The starting design is a 92-residue minibinder that lays its first helix across a DUF1874 domain-containing protein and pairs its first strand with a strand of that target. All structures and outcomes here come from computation, not from measurement.

Target: MEDKMATTFVGLALADGMFSETATATRRPLTVEEAKNLVEGGVESCCNPSHRTTLDALQQKFGIVVPIPEKAPFVKLTSGDCLIVLSARFPRRLNEGETWNADDVAKAEFKFGLWEIN

Starting design: MTEKELKQAIIDKINEFKFDDKEIKIKFGKDKEGYFIRVTISAKTPHLELEMEEDFYLDPEKADEILQDFEAFLDEAEQEIKQLEKEDAALQ

Predicted complex (target, then binder):
Amino acid sequence: MEDKMATTFVGLALADGMFSETATATRRPLTVEEAKNLVEGGVESCCNPSHRTTLDALQQKFGIVVPIPEKAPFVKLTSGDCLIVLSARFPRRLNEGETWNADDVAKAEFKFGLWEIN
Amino acid sequence: MTEKELKQAIIDKINEFKFDDKEIKIKFGKDKEGYFIRVTISAKTPHLELEMEEDFYLDPEKADEILQDFEAFLDEAEQEIKQLEKEDAALQ
Repeated sequence: MEDKMATTFVGLALADGMFSETATATRRPLTVEEAKNLVEGGVESCCNPSHRTTLDALQQKFGIVVPIPEKAPFVKLTSGDCLIVLSARFPRRLNEGETWNADDVAKAEFKFGLWEIN
Repeated sequence: MTEKELKQAIIDKINEFKFDDKEIKIKFGKDKEGYFIRVTISAKTPHLELEMEEDFYLDPEKADEILQDFEAFLDEAEQEIKQLEKEDAALQ
């Protein structure tokens, strides 16, 4: 049997294209410390440039650094893979070209979870 | 709405659900009735626990009904968890 190398991905949300027709995924919550340690432990980022403002907020508030890959990844999660979801809900919407200020980041709700693919 | 669009709409609602400290399980499957998503929401307090589970078939002809049923399932789960926490606090 060929050994499968599990990959830990990081992103801001689930997407339909990530899952096979018969996948099973289980979420458990992560503390800020757990999420930071997992990201620092080596991840493949699912993020794109439109996520920049949220990623900056994560870095400012928690010190969590998530890169934006040069090529948009095709992410398909397979058995053994994990996906870290760093969810953020801000108290307002941004206008085009606008970024979150310090007050926005302070009021935002951040919820982190780990999805494990079986 | 297509089957794929319905699947994404359900996933969008999962992304927006308040997860606080809940466990969520999603199973994507297929049987004789078609493709379905099984969603299991589990919550645990110091003395109590609950688990809610339901299947949602990805039928494009009933997409509005399925999405309404899914929203109702998530709303019910939130209410049941709040009730569980209230009952557990009374067990102190």

Along the binder's helix, K7, Q8, I11 and N15 meet the target's A13–D16 stretch. Along its strand, I24, I26, F28 and G29 form backbone hydrogen bonds with target R27, A25, A23 and E21. Helix and strand converge on target W115, which touches binder I14, I24 and I26. This is the working design until another beats it.

## Positions 14 and 29

What happens with two larger side chains, I14Y+G29R? The design comes out far behind in the prediction and has no reliable placement on the target. Binder I14 lay against target W115, and G29 bonded to the backbone of target E21. Either site may lack room, but the two mutations cannot be judged separately.

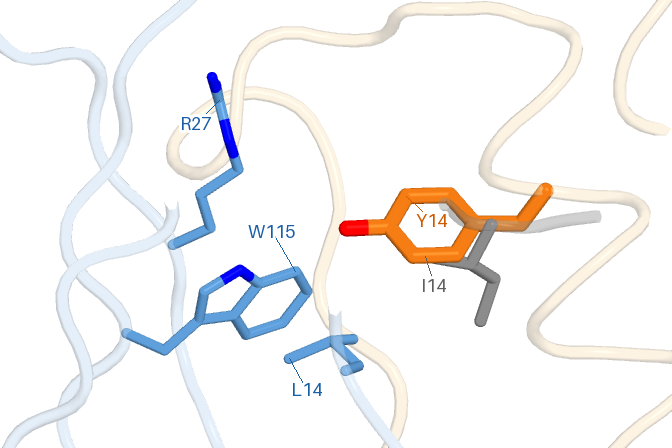
I14Y is overlaid on the earlier pose near target L14, R27 and W115, with the old side chain gray, the new one orange and target residues blue. Here and below, any dashes link polar atoms that lie close in one sampled model; a bond that most other predictions lack is treated as absent in the text.

## Positions 11 and 23

How does I11Q+E23D fare? The predicted effect is strongly negative, and the pose is uncertain. Binder I11 rested on target L14, A15 and D16, while binder E23 only grazed target R27. A polar glutamine may suit the first site poorly, though E23D could also contribute.

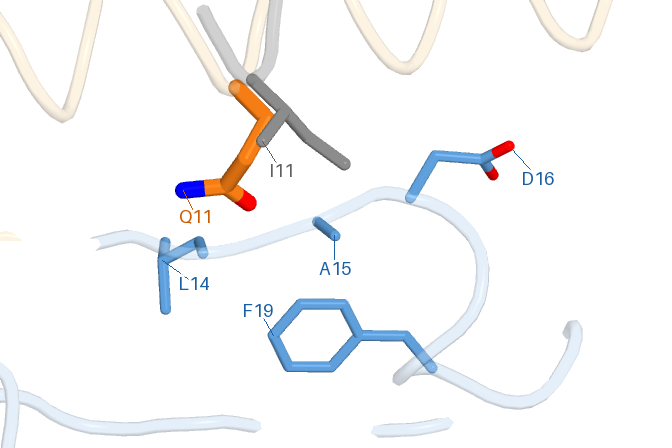
I11Q is overlaid on the earlier pose beside target L14, A15, D16 and F19.

## Positions 11 and 15

What does I11V+N15M do in the helix? It makes a much poorer predicted binder. The shorter valine keeps only target L14. Methionine reaches target L14 and V85 but cannot reproduce asparagine's hydrogen bond to the L14 backbone. Binder K7 also loses its salt bridge with target D16.

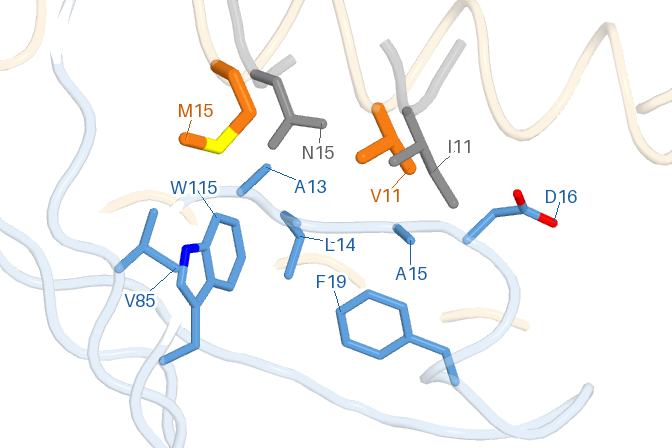
I11V+N15M is shown with target A13, L14, A15, D16, F19, V85 and W115.

## Positions 16 and 26

Where does E16T+I26D land? It falls far behind in the prediction, with no dependable pose. Binder E16 hardly met target R89, whereas I26 paired with target A25 and leaned on W115. Placing a charge against that aromatic ring is the likelier cause, though it is not tested alone.

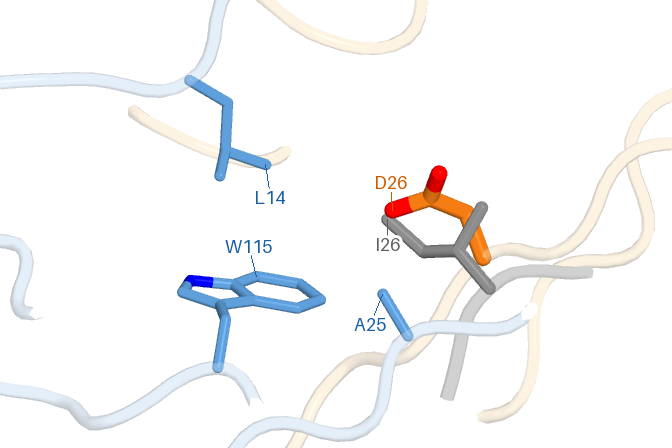
I26D is overlaid on the earlier pose near target L14, A25 and W115.

## An acid at 15

What about N15E alone? The mutation is computed to be unfavorable. Glutamate gains a salt bridge with target R27 and a hydrogen bond to target W115, but gives up the bond to the target's L14 backbone. Binder K7 loses its salt bridge, and binder K22 its backbone bond to R27. New contacts apparently do not repay those displaced.

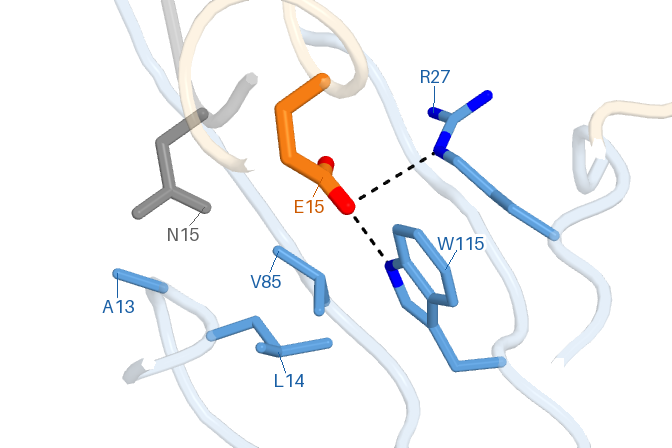
N15E appears among target A13, L14, R27, V85 and W115.

## A longer acid at 20

Does D20E, at the helix's end, make a difference? The prediction is essentially unchanged. Aspartate skimmed target P29, while the longer glutamate rests against target K111 without forming a salt bridge. The working design keeps D20.

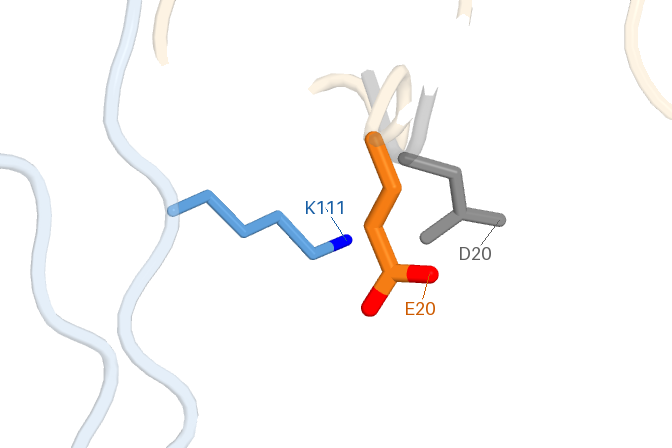
D20E is shown beside target K111.

## Charge reversal at 25

How does the strand take K25E? The design comes out about level in the prediction and is not kept. Glutamate retains lysine's contact with target T24 and adds T26, suggesting that charge matters little here.

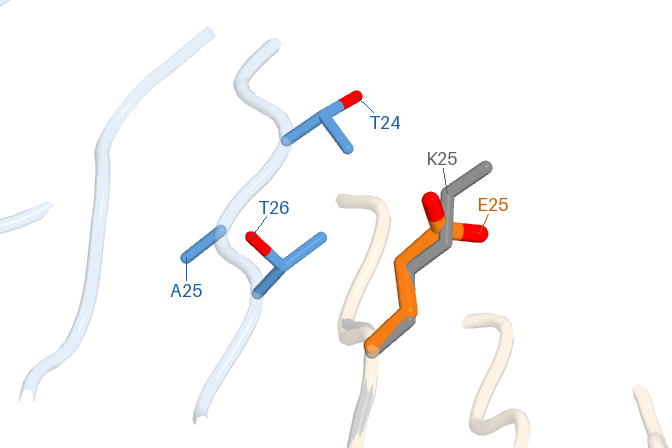
K25E appears with target T24, A25 and T26.

## Positions 18 and 26

What follows from K18H+I26V? The predicted effect is neutral, so neither is kept. Binder K18 sat near the similarly charged target R89, and histidine instead touches target K111. Valine preserves the backbone bond to target A25 and the contact with W115, so a smaller hydrophobic residue seems adequate.

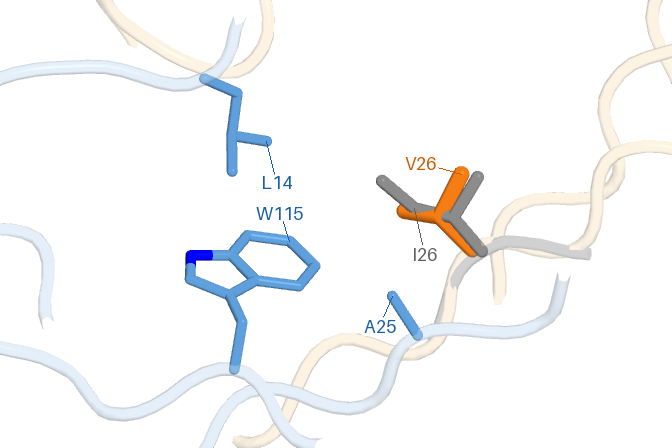
I26V is shown with target L14, A25 and W115.

## Positions 11 and 24

And two hydrophobic swaps, I11L+I24V? They roughly tie with the working design in the prediction and are set aside. Leucine keeps isoleucine's partners and adds target F19. Valine retains the backbone bond to target R27 and still touches W115. Binder K7's salt bridge disappears here too, so its loss need not be decisive.

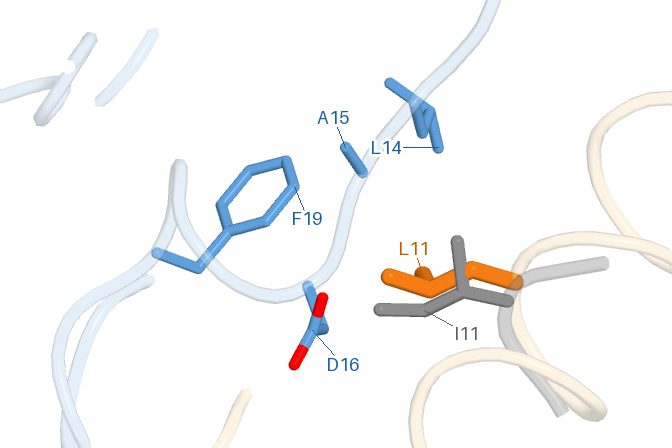
I11L appears against target L14, A15, D16 and F19.

## Charge reversal at 23

What does E23K bring to the strand? A much poorer predicted binder results. Glutamate only brushed target R27, lysine finds no lasting partner, and the pose shifts. Repulsion from R27 is conceivable, but the contacts do not explain so large an effect.

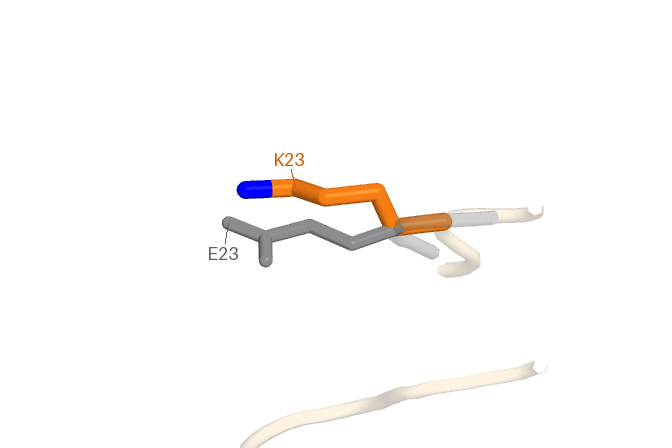
E23K is shown with the old binder overlaid on the new pose and no target residue near enough to draw.

## Proline at 23

How about E23P at the same site? It comes out behind in the prediction. Like glutamate, proline scarcely meets target R27. Binder D20 replaces K22 in making a backbone bond to R27, and binder K7 loses its salt bridge. Proline's constrained backbone may distort the start of the strand.

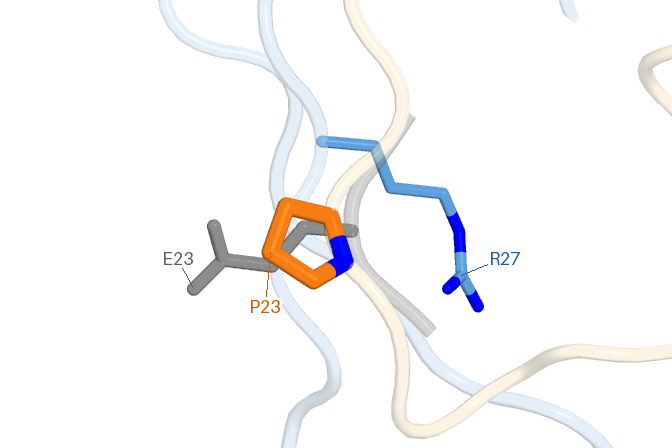
E23P is shown near target R27.

## Arginine at 7

Does K7R matter, given that it keeps the charge? The design comes out ahead in the prediction. Arginine retains the salt bridge with target D16 and adds hydrogen bonds to the backbone of target D16, F19 and S20. Its broad guanidinium group can donate in several directions, which probably suits this stretch. K7R enters the working design.

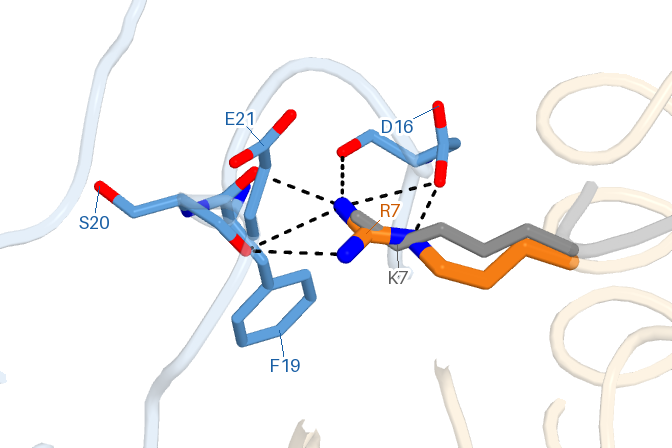
K7R appears with target D16, F19, S20 and E21.

## Positions 18 and 20

With R7 in place, what does K18M+D20E do? The predicted effect is positive, and both mutations join the working design. Methionine removes a positive charge near target R89 and settles against target L14, R27, V85 and W115. Binder F19 gains contacts with target S87, A88 and R89, while binder position 20 lets go of target K111. Filling a largely hydrophobic patch is a plausible explanation, since D20E was neutral earlier, but K18M is never tested alone.

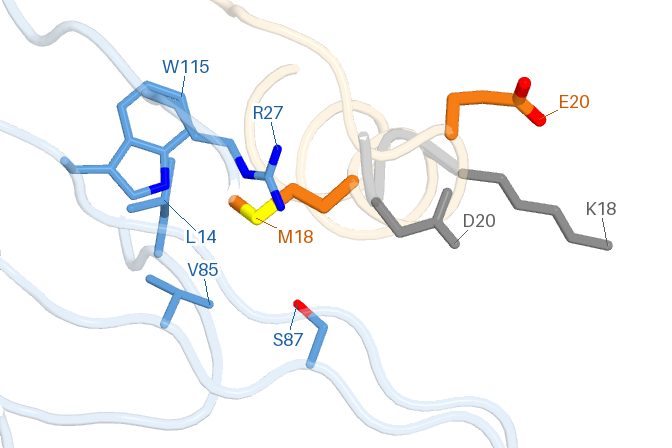
K18M+D20E is shown with the old binder overlaid on the new pose, near target L14, R27, V85, S87 and W115.

## Positions 18 and 35

How does M18D+Y35P compare with this new working design? It is computed to be highly unfavorable. Aspartate trades methionine's packing for a salt bridge with target K111, and binder F19 leaves target S87–R89. Proline loses tyrosine's hydrogen bond and packing with target E21 and may disturb the binder's second strand. Either mutation could be responsible.

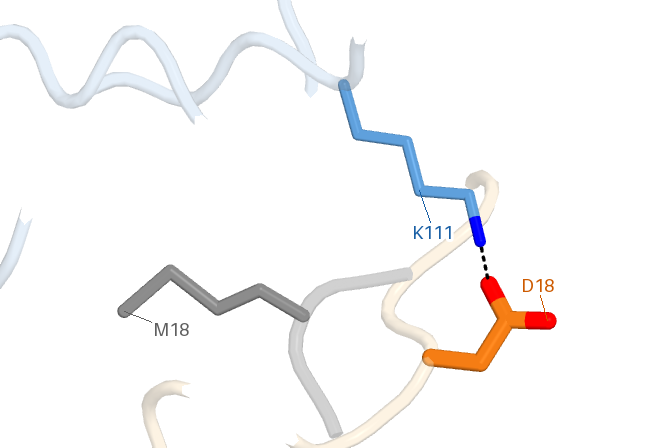
M18D appears near target K111, with the old binder overlaid on the new pose.

## Positions 22 and 35

What comes of K22Y+Y35R? The pair gives a poorer predicted binder. In the binder's loop, tyrosine keeps the backbone bond to target R27. Arginine replaces Y35's hydrogen bond to target E21 with a salt bridge, while binder M18 slips off target L14. That lost packing may matter, but the contacts single out neither mutation.

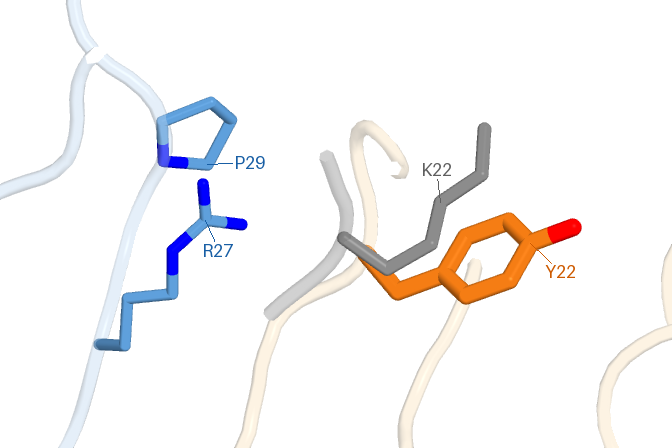
K22Y is shown beside target R27 and P29.

## Positions 16 and 35

What if one ring is added and another removed, as in E16F+Y35A? The predicted effect is negative. Phenylalanine lies against target R89, but alanine no longer reaches target E21, which pairs with binder K30 instead. Binder M18 again loses target L14. Every design replacing Y35 has fallen behind, suggesting that it matters, although each carries a second mutation.

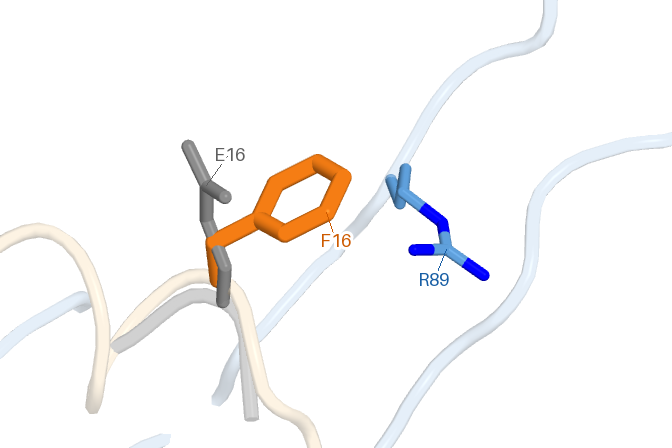
E16F appears next to target R89.

## Charge reversal at 16

Does E16K alter the picture? The prediction stays about the same, and the working design keeps E16. Both side chains make only glancing contact with target R89, probably too little for their charge to count.

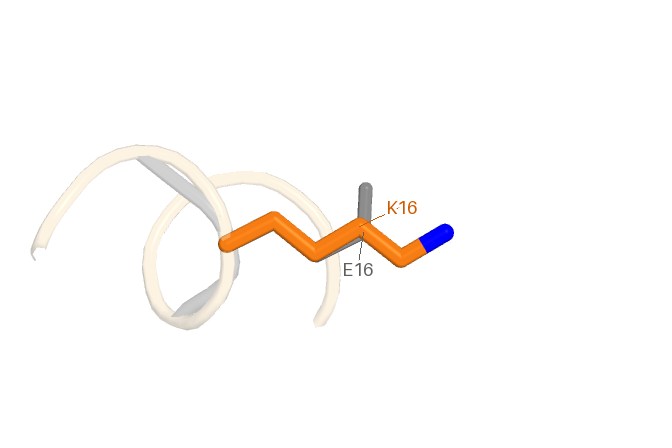
E16K is shown with no target residue close enough to draw.

## Positions 8 and 25

How does Q8V+K25H turn out? It is computed to be roughly neutral and is not kept. Valine still touches target D16 but loses glutamine's hydrogen bond to its backbone. Histidine exchanges contact with target T24 for a hydrogen bond to T26. The effects may both be small, or they may cancel.

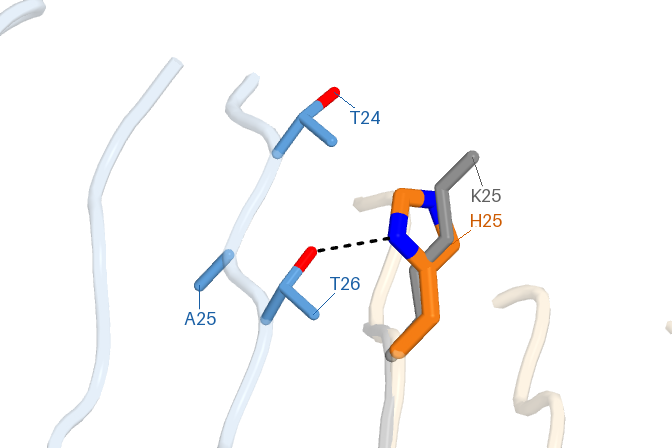
K25H appears with target T24, A25 and T26.

## Serine at 16

What does the smaller side chain of E16S change? The design draws about level in the prediction and is not adopted. Serine, like glutamate, is almost out of reach of target R89, consistent with a position at the interface's rim.

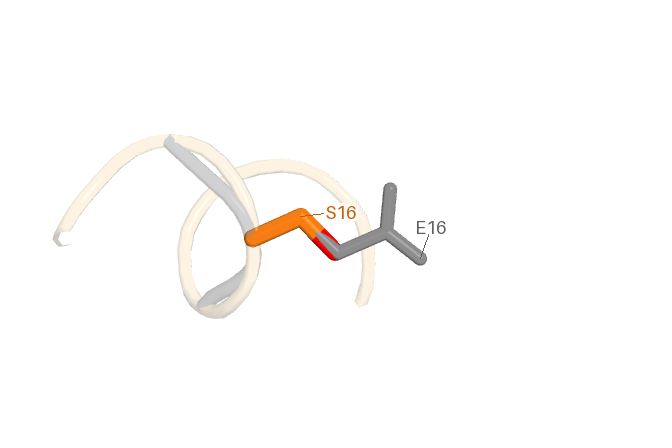
E16S is shown without target residues, as none lies close enough.

## The resulting design

The best design overall is K7R+K18M+D20E, which comes out far ahead of the start in the prediction and has a confidently modelled interface.

Final sequence: MTEKELRQAIIDKINEFMFEDKEIKIKFGKDKEGYFIRVTISAKTPHLELEMEEDFYLDPEKADEILQDFEAFLDEAEQEIKQLEKEDAALQ

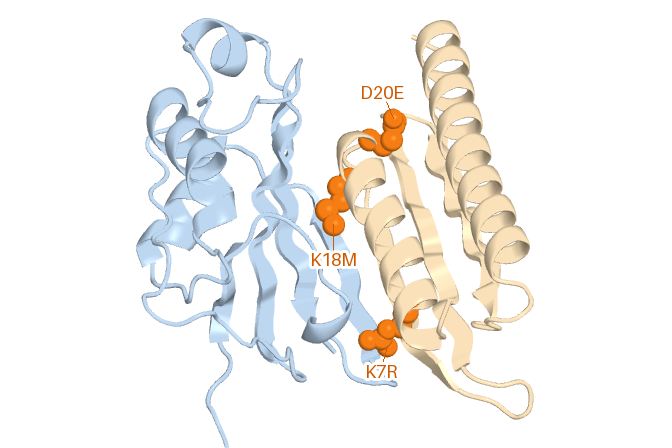
The final complex shows the target in pale blue, the binder in pale orange and the side chains of K7R+K18M+D20E as orange spheres.

The predictions favor a binder strand whose positions 24, 26 and 28 pair with the backbone of target R27, A25 and A23. Around target W115, they favor hydrophobic side chains at binder 14, 24 and 26, with valine tolerated at the latter two, and probably methionine at 18. Binder F19 and F28 extend the packing on either side.

Near target A13–S20, the preferred helix has arginine at 7 and asparagine at 15 to bond with the target's backbone, and isoleucine or leucine at 11 between them. Binder Y35 appears worth keeping against target E21, while binder 16 and 25 accept varied polar residues.

The predictions argue against glutamate at binder 15 and lysine or proline at 23. Less certainly, because the mutations came in pairs, they discourage acids at binder 18 or 26, a polar or smaller residue at 11, and extra bulk at 14 or 29. They give no support to gaining a salt bridge at the expense of hydrophobic packing or backbone hydrogen bonds.